Researcher: The target is a VRR-NUC domain-containing protein from Weeksellaceae.

Target sequence: MARLNHAESRLQIACVDWFNYQYRVLSPVFFAVPNGGRRDKTEAKIMKAEGTKAGVSDLLLLTPNEDFNFLAIEMKTTDGRQNPNQKIWQKDVEKLGAKYVICRTVPEFMTEINNYLKSTKFGVKF

Starting minibinder sequence: MSEFLRRVARLARGHPEEPELRELAERLEAALERGNVSLEVAIDAMRGLVAHSDEFSDEEFRAILLELVRVFAEYARRRR

Predicted complex (target, then binder):
Amino acid sequence: MARLNHAESRLQIACVDWFNYQYRVLSPVFFAVPNGGRRDKTEAKIMKAEGTKAGVSDLLLLTPNEDFNFLAIEMKTTDGRQNPNQKIWQKDVEKLGAKYVICRTVPEFMTEINNYLKSTKFGVKF
Amino acid sequence: MSEFLRRVARLARGHPEEPELRELAERLEAALERGNVSLEVAIDAMRGLVAHSDEFSDEEFRAILLELVRVFAEYARRRR
Repeated sequence: MARLNHAESRLQIACVDWFNYQYRVLSPVFFAVPNGGRRDKTEAKIMKAEGTKAGVSDLLLLTPNEDFNFLAIEMKTTDGRQNPNQKIWQKDVEKLGAKYVICRTVPEFMTEINNYLKSTKFGVKF
Repeated sequence: MSEFLRRVARLARGHPEEPELRELAERLEAALERGNVSLEVAIDAMRGLVAHSDEFSDEEFRAILLELVRVFAEYARRRR
């Protein structure tokens, strides 16, 4: 909660709502990864978690396109920056062939998703 | 894949007070016993873990999530 502000939460919620409306068939492979900010947690607990936090992307889209194996998305407000754990996570997923993007607005998110999915020739298959 | 699913089941069994995690572990163990392992089962397992991420340490959650995306990346590579 202390790391998440209302603007970032509203941004992520809007993006997730749009994705599930626009690309409903892909909802089963679109993951919002909780970072502990939406629960009733104390400031001290959240601060401790930040010191050991995993740095995992806020959103994952587990479907390949022609260039990448999956899409990892970090949501940031205009003044948000990656922390060291987030940079390590970025390196790890890029080594696995992921596209990693930072989105700061709903239109940026929409653009990244639409562009990513333009080059996919696969539906979701298991 | 089987190794990933066994790891998720063990992690879920570590939280017996959570009914959804207990049920997830039971589903995964049944799937493993029958040899019914697929990406669909792995995605279901991951959805369950994400829903209960606060029940795990950040290191545990990161490690298993990284393993999932590694398994998925190998699947995606073979299909490209």

All structures and outcomes discussed here are computed predictions, and none comes from an experiment.

What happens to binding with the binder swaps Val69Ile, Phe72Leu and Tyr75His?

Modeller: In the parent, meaning the best design so far, Val69 touches target Phe70, Phe72 rests against target Leu62, Thr63 and Phe70, and Tyr75 grazes target Phe126. Predicted binding goes down. Ile69 adds target Trp89, but Leu72 keeps only Leu62, and the binder shifts. The smaller side chain at 72 may be responsible, though this design cannot separate the swaps.

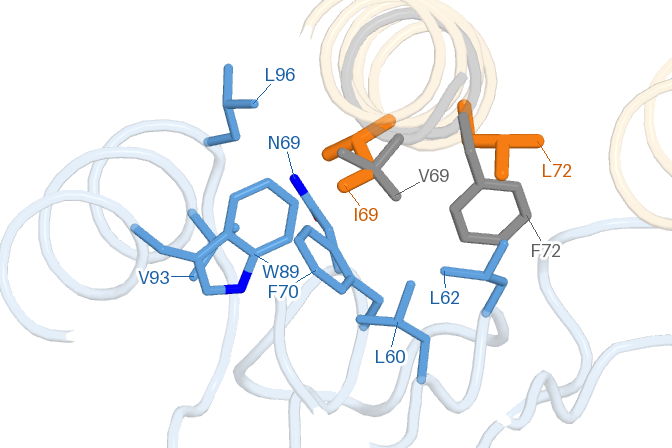
Val69Ile and Phe72Leu, with old side chains gray, new ones orange, and target residues including Leu62, Phe70 and Trp89 blue. The close-ups each come from a single predicted structure, whose polar contacts are dashed; the discussion ignores those that don't recur across predictions.

Researcher: Is Val50Ile affinity-enhancing, affinity-reducing or neutral?

Modeller: Val50, in the binder's third helix, lies against target Pro34. The swap is predicted to be about neutral, so the parent stays. Isoleucine keeps Pro34 and reaches target Phe31, while binder Leu39 loses target Phe126. There seems to be room for the extra carbon, but little reward.

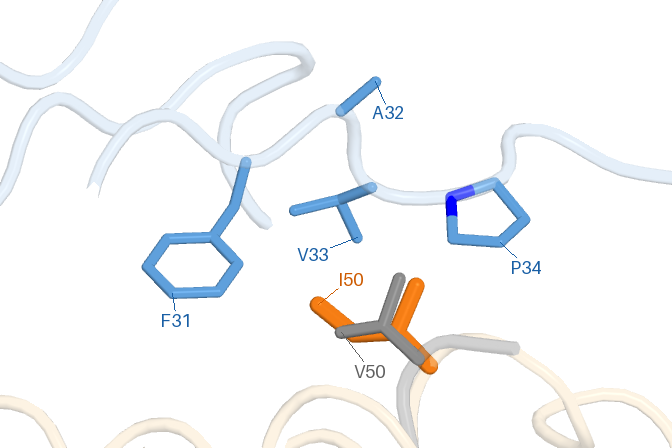
Val50Ile beside target Phe31, Val33 and Pro34.

Researcher: Does Ala73Phe improve recognition of the target?

Modeller: Ala73, in the binder's fourth helix, sits against target Asn69 and Leu96. No, modelled recognition worsens. The ring touches only Asn69, the binder moves, and neighbouring Phe72 loses target Thr63 and Phe70. A bulky group here probably keeps the helix from seating closely.

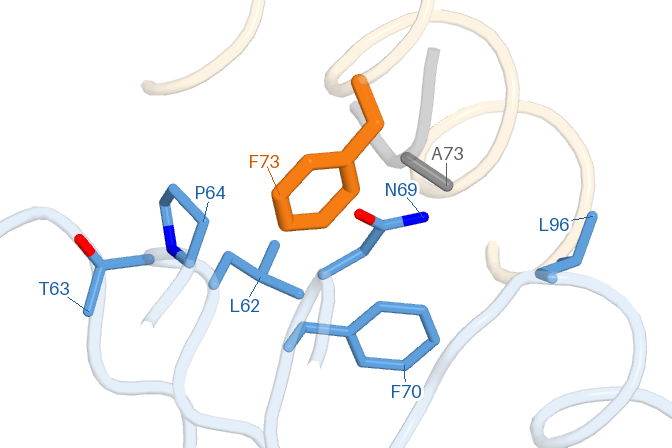
Ala73Phe with target Asn69, Phe70 and Leu96.

Researcher: If Phe56Leu is introduced, what happens to binding?

Modeller: Phe56 lies in a binder loop and has no stable contact with the target. Predicted binding increases, and this design becomes the parent. Leu56 only brushes target Arg39, while binder Leu66 gains target Asp92 and binder Arg80 gains target Phe68. The local contact hardly explains the improvement, which may come indirectly from how the loop settles.

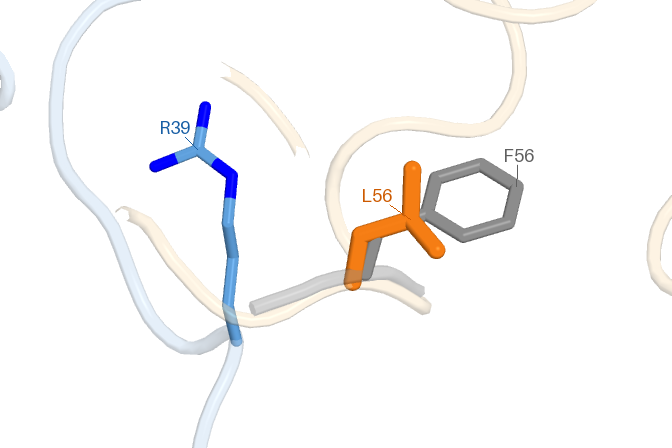
Phe56Leu near target Arg39.

Researcher: What is the net effect of Asp58Ser on this parent?

Modeller: Asp58, early in the fourth helix, forms a salt bridge with target Arg39. The prediction is a net loss in binding. Serine only skims target Thr52 and Ala54. Being short and neutral, it cannot pair with the arginine's positive charge, which probably accounts for the loss.

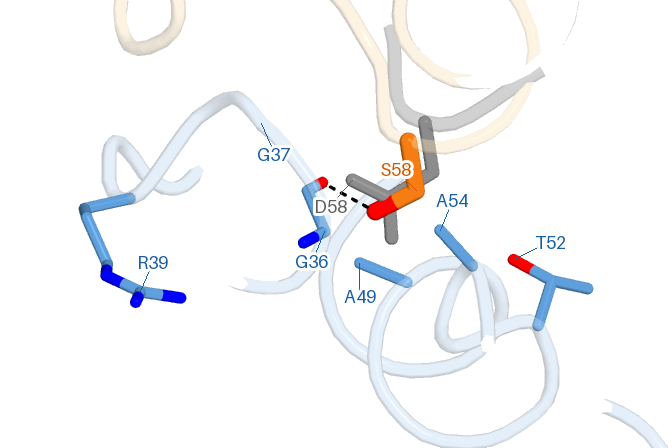
Asp58Ser with target Arg39, Thr52 and Ala54.

Researcher: Would Phe61Val be preferred over the parent?

Modeller: Phe61, a turn further along, presses against target Val33 and Arg39. No, the parent is predicted to bind far better. Valine makes no lasting contact, and binder Leu65 loses target Trp89. The short, branched side chain seems unable to span the gap that the ring fills.

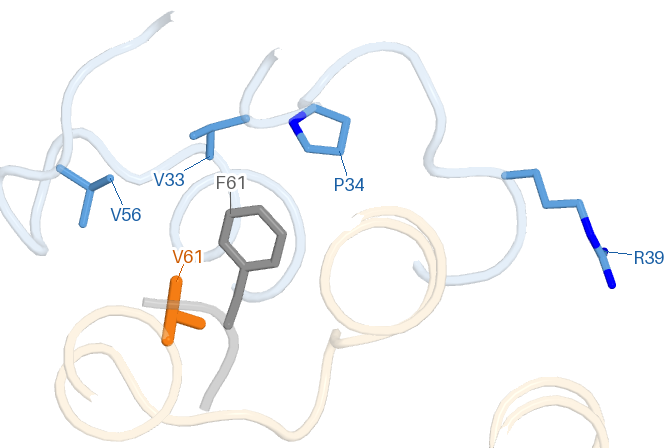
Phe61Val with target Val33, Pro34, Arg39 and Val56.

Researcher: How does binding respond to Leu65Phe, Leu66Met and Val69Ala together?

Modeller: These fourth-helix positions cover a largely hydrophobic target patch: Leu65 meets its Val56, Leu60 and Trp89, Leu66 its Trp89 and Asp92, and Val69 its Phe70. Computed binding falls sharply. Phe65 loses Val56, Met66 trades Trp89 for target Leu96, and Ala69 scarcely reaches Phe70 and Leu96. The fit probably loosens, though no single swap can be blamed.

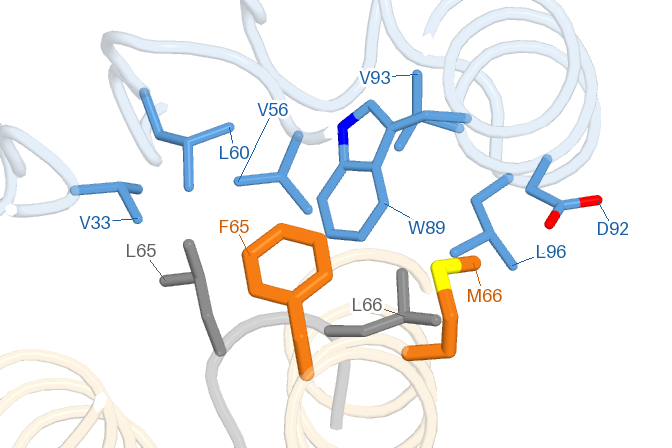
Leu65Phe and Leu66Met with target Val56, Leu60, Trp89, Asp92 and Leu96.

Researcher: How would you categorise Leu65Phe with Ala76Leu and Arg79Pro?

Modeller: Leu65 occupies that same patch, Ala76 touches target Pro64 and Asn69, and Arg79 grazes target Phe126. The set is predicted to be strongly affinity-reducing. Phe65 adds target Val33, Leu76 exchanges Asn69 for Phe126, and Pro79 has no stable contact. Proline lacks the backbone NH that a helix relies on and may disturb the helix end, but its effect is not isolated.

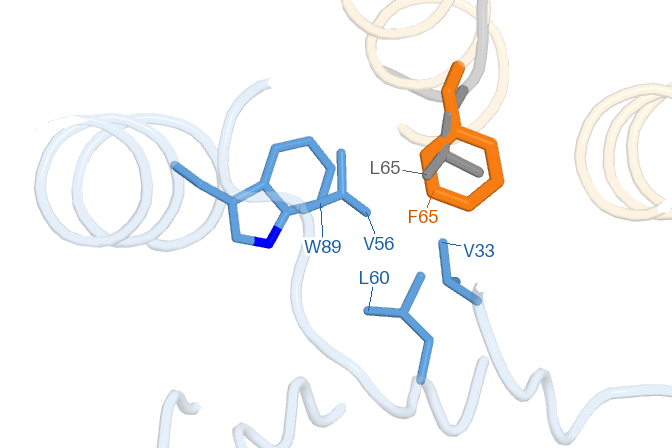
Leu65Phe with target Val33, Val56, Leu60 and Trp89.

Researcher: Does Phe72Leu alone confer better recognition?

Modeller: Binder Phe72 spans target Leu62, Thr63 and Phe70. No, predicted recognition is much worse. Leucine again holds only Leu62, while binder Ala73 loses target Leu96 and binder Ala76 loses target Asn69. Hydrophobicity alone appears insufficient, and the broad, flat ring probably fits this loop surface better.

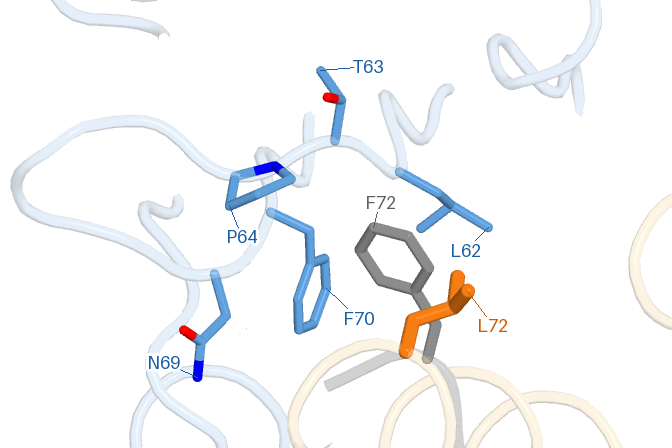
Phe72Leu with target Leu62, Thr63 and Phe70.

Researcher: Suppose Arg62Met goes in. What happens to binding?

Modeller: Arg62, also in the fourth helix, lies along target Ala54, Val56 and Trp89 and forms a salt bridge with target Asp92. Binding is expected to decrease greatly. Methionine touches target Val33 and Val56 but gives up the other partners. Arginine likely suits this site because its long stem packs while its charged tip reaches the acid.

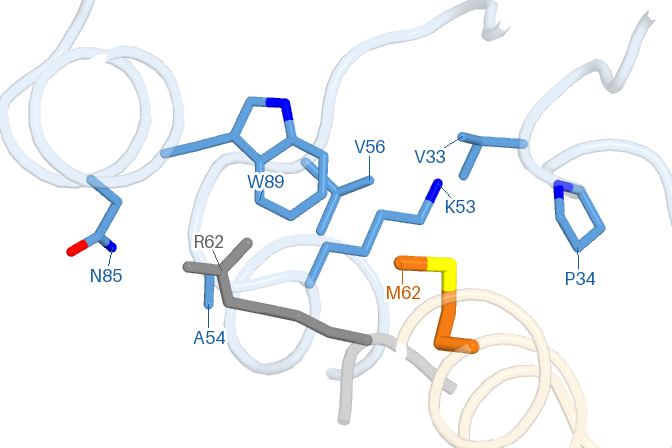
Arg62Met with target Val33, Ala54, Val56 and Trp89.

Researcher: What is the net effect of Phe61Leu, Leu66Val and Arg80Tyr?

Modeller: Phe61 touches target Val33 and Arg39, and Leu66 touches target Trp89 and Asp92. The binder's terminal Arg80 rests on target Asp67 and Phe68, hydrogen-bonding to the Asp67 backbone and to target Asn69. A large net loss in binding is predicted. Leu61 has no steady partner, Val66 only brushes target Val56 and Trp89, and Tyr80 grazes target Asn69 and Lys121. Each position loses its hold, so any could contribute.

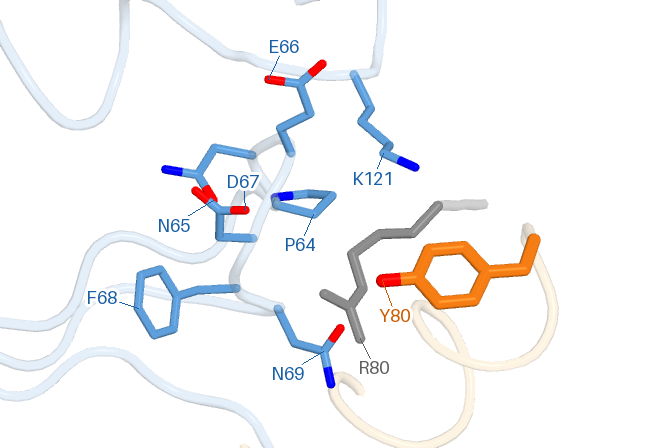
Arg80Tyr with target Asp67, Phe68, Asn69 and Lys121.

Researcher: Would Ala76Asn engage the target better than the parent?

Modeller: Ala76, late in the fourth helix, sits against target Pro64 and Asn69. Yes, it is predicted to bind better, and the new parent carries Asn76 alongside Leu56. Asparagine keeps those contacts, adds target Thr63, and hydrogen-bonds to the backbone of target Leu62 and Asn69. These bonds plausibly outweigh the packing lost nearby, including that of binder Phe72 with target Thr63 and Phe70.

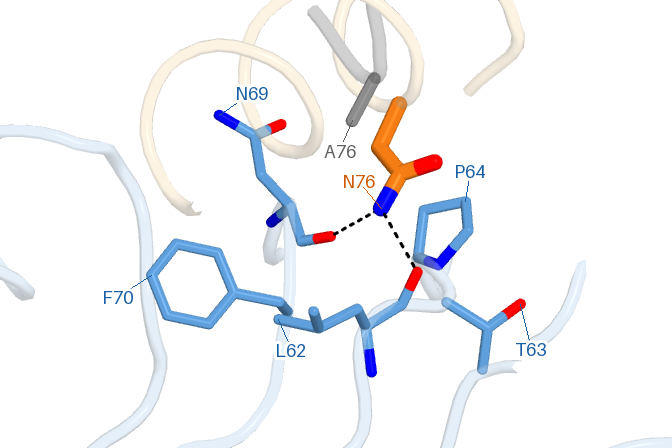
Ala76Asn with target Leu62, Thr63, Pro64 and Asn69.

Researcher: What happens to binding in the Ala73Tyr design?

Modeller: In this parent, Ala73 touches target Phe70. Predicted binding drops steeply. Tyrosine meets target Asn69 instead, and binder Asn76 loses its hydrogen bond to the target's Leu62 backbone. As with phenylalanine, an aromatic ring seems too large for this position.

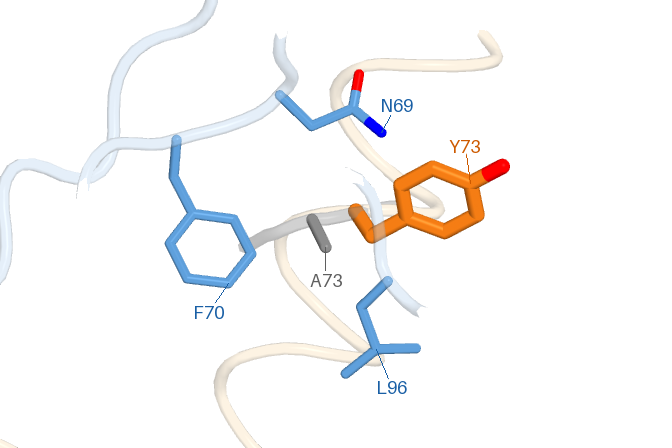
Ala73Tyr with target Asn69, Phe70 and Leu96.

Researcher: On the current parent, does Asp58Ser enhance affinity, reduce it or leave it alone?

Modeller: Asp58 now pairs with target Arg39 and also touches target Lys53 and Ala54. The swap greatly reduces predicted affinity. Serine lies against target Thr52 and Lys53, but the salt bridge is gone. A loss on both parents suggests that negative charge matters beside these basic residues.

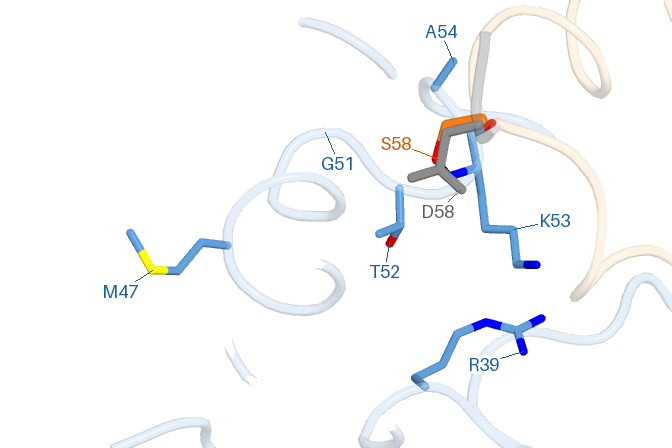
Asp58Ser with target Arg39, Thr52, Lys53 and Ala54.

Researcher: Is recognition improved by Ser53Glu?

Modeller: Ser53, in the binder's third helix, touches target Pro34. No, computed recognition worsens. Glutamate still touches Pro34, while binder Asp58 loses target Ala54. These small contact changes do not clearly explain the result.

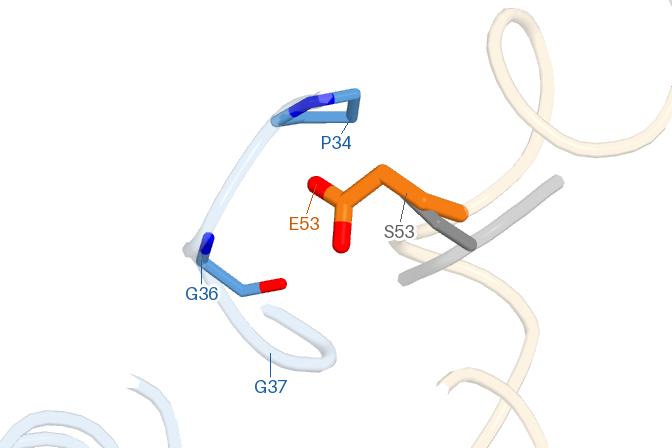
Ser53Glu with target Pro34, Gly36 and Gly37.

Researcher: If Leu39His, Val69Leu and Asn76Ala are introduced together, what happens to binding?

Modeller: Leu39, in the third helix, has no stable contact, and Val69 touches target Phe70. Asn76 bonds to the target backbone at Leu62 and Asn69 and also touches target Thr63 and Pro64. Predicted binding increases, so all three swaps enter the parent. His39 has no stable contact either, Leu69 reaches target Trp89 as well as Phe70, and Ala76 keeps Pro64 and Asn69 without the hydrogen bonds. Leucine may fill the hydrophobic patch better, but no design isolates it, and Ile69 also reaches Trp89 in a combination that fares worse.

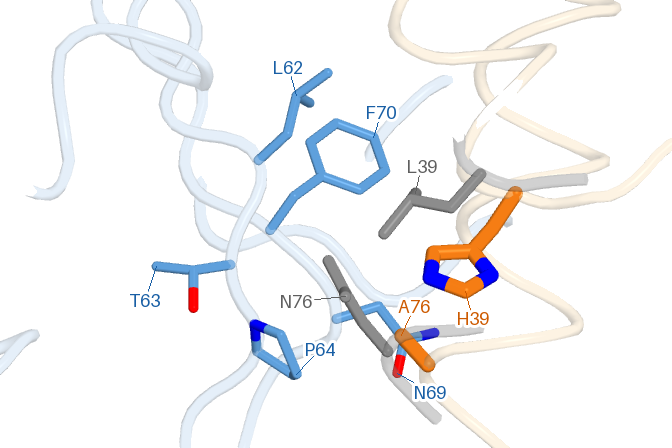
Asn76Ala and Leu39His, with target Leu62, Pro64 and Asn69.

Researcher: What is the net effect of Glu55Lys, Phe72Trp and Arg80Gln?

Modeller: Glu55, in the third helix, has no steady target partner. Phe72 touches target Leu62 and Phe70, and Arg80 holds target Asp67, Phe68 and Asn69. The prediction is a large net loss in binding. Lys55 also lacks a partner, while Trp72 keeps its contacts and adds target Phe126 and a bond to the Asn69 backbone. Gln80 touches only target Lys121. Losing the arginine's hydrogen bonds is a plausible cause, though the charge reversal or larger ring could contribute.

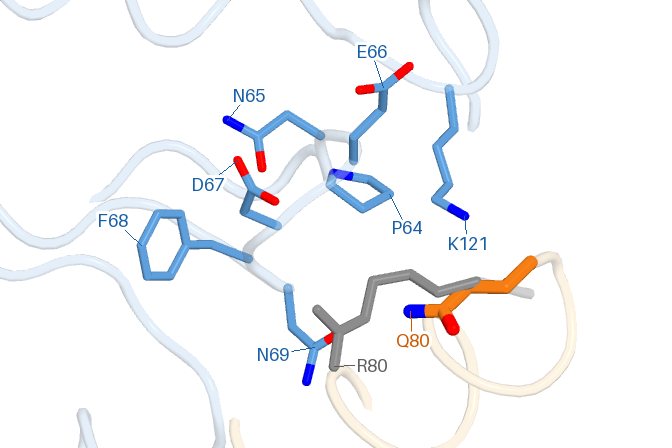
Arg80Gln with target Asp67, Phe68, Asn69 and Lys121.

Researcher: Would Val50Gly, Leu65Phe and Ala73Met together be preferred over the parent?

Modeller: Val50 touches target Pro34, Leu65 meets target Leu60 and Trp89, and Ala73 meets target Asn69 and Leu96. No, the parent is expected to bind far better. Gly50 hardly reaches Pro34, Phe65 trades Trp89 for target Phe31 and Val33, and Met73 keeps only Leu96. Binder Arg62 also loses its packing against target Ala54 and Val56. Glycine may loosen the third helix while added bulk crowds the fourth, but the effects cannot be separated.

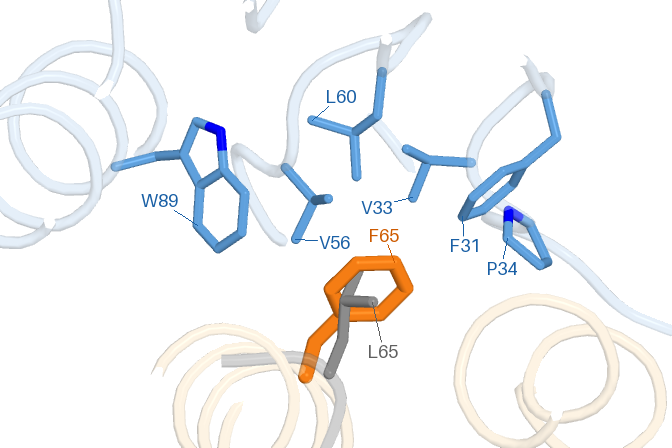
Leu65Phe with target Phe31, Val33, Leu60 and Trp89.

Researcher: Which design is best overall?

Modeller: The one carrying Leu39His, Phe56Leu and Val69Leu, with position 76 back to alanine. It is predicted to bind far better than the starting design, and its interface is modelled with confidence.

Final sequence: MSEFLRRVARLARGHPEEPELRELAERLEAALERGNVSHEVAIDAMRGLVAHSDELSDEEFRAILLELLRVFAEYARRRR

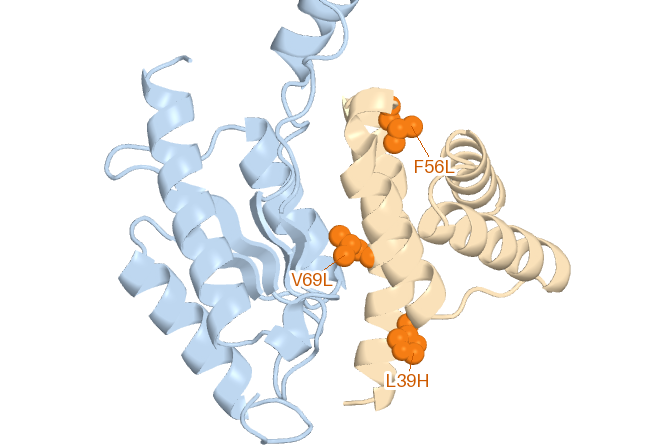
The whole final complex, with the target pale blue, the binder pale orange and the side chains that differ from the start as orange spheres.

Researcher: What does this target want from a binder?

Modeller: The predictions favor an interface carried mainly by the binder's fourth helix, with a closely fitted hydrophobic face. Single swaps support phenylalanine at 61, against target Val33, and at 72, against target Leu62 and Phe70. Leucines at 65, 66 and 69 gather around target Trp89, although the evidence for them comes only from combined swaps.

Around that face, the predictions favor charge: binder Asp58 near target Arg39 and Lys53, and binder Arg62 paired with target Asp92. Less certainly, they favor binder Arg80 bonding to the target loop at Asp67 to Asn69. Binder position 73 does best as alanine, 76 accommodates alanine or asparagine, with asparagine ahead when compared alone, and 56 prefers leucine to phenylalanine. Valine or isoleucine serves at 50.

They argue against aromatic rings at 73, smaller side chains at 61 or 72, removing the charge at 58 or 62, and glutamate at 53. Phenylalanine at 65 is also suspect, since every design containing it fares far worse, though always alongside other swaps.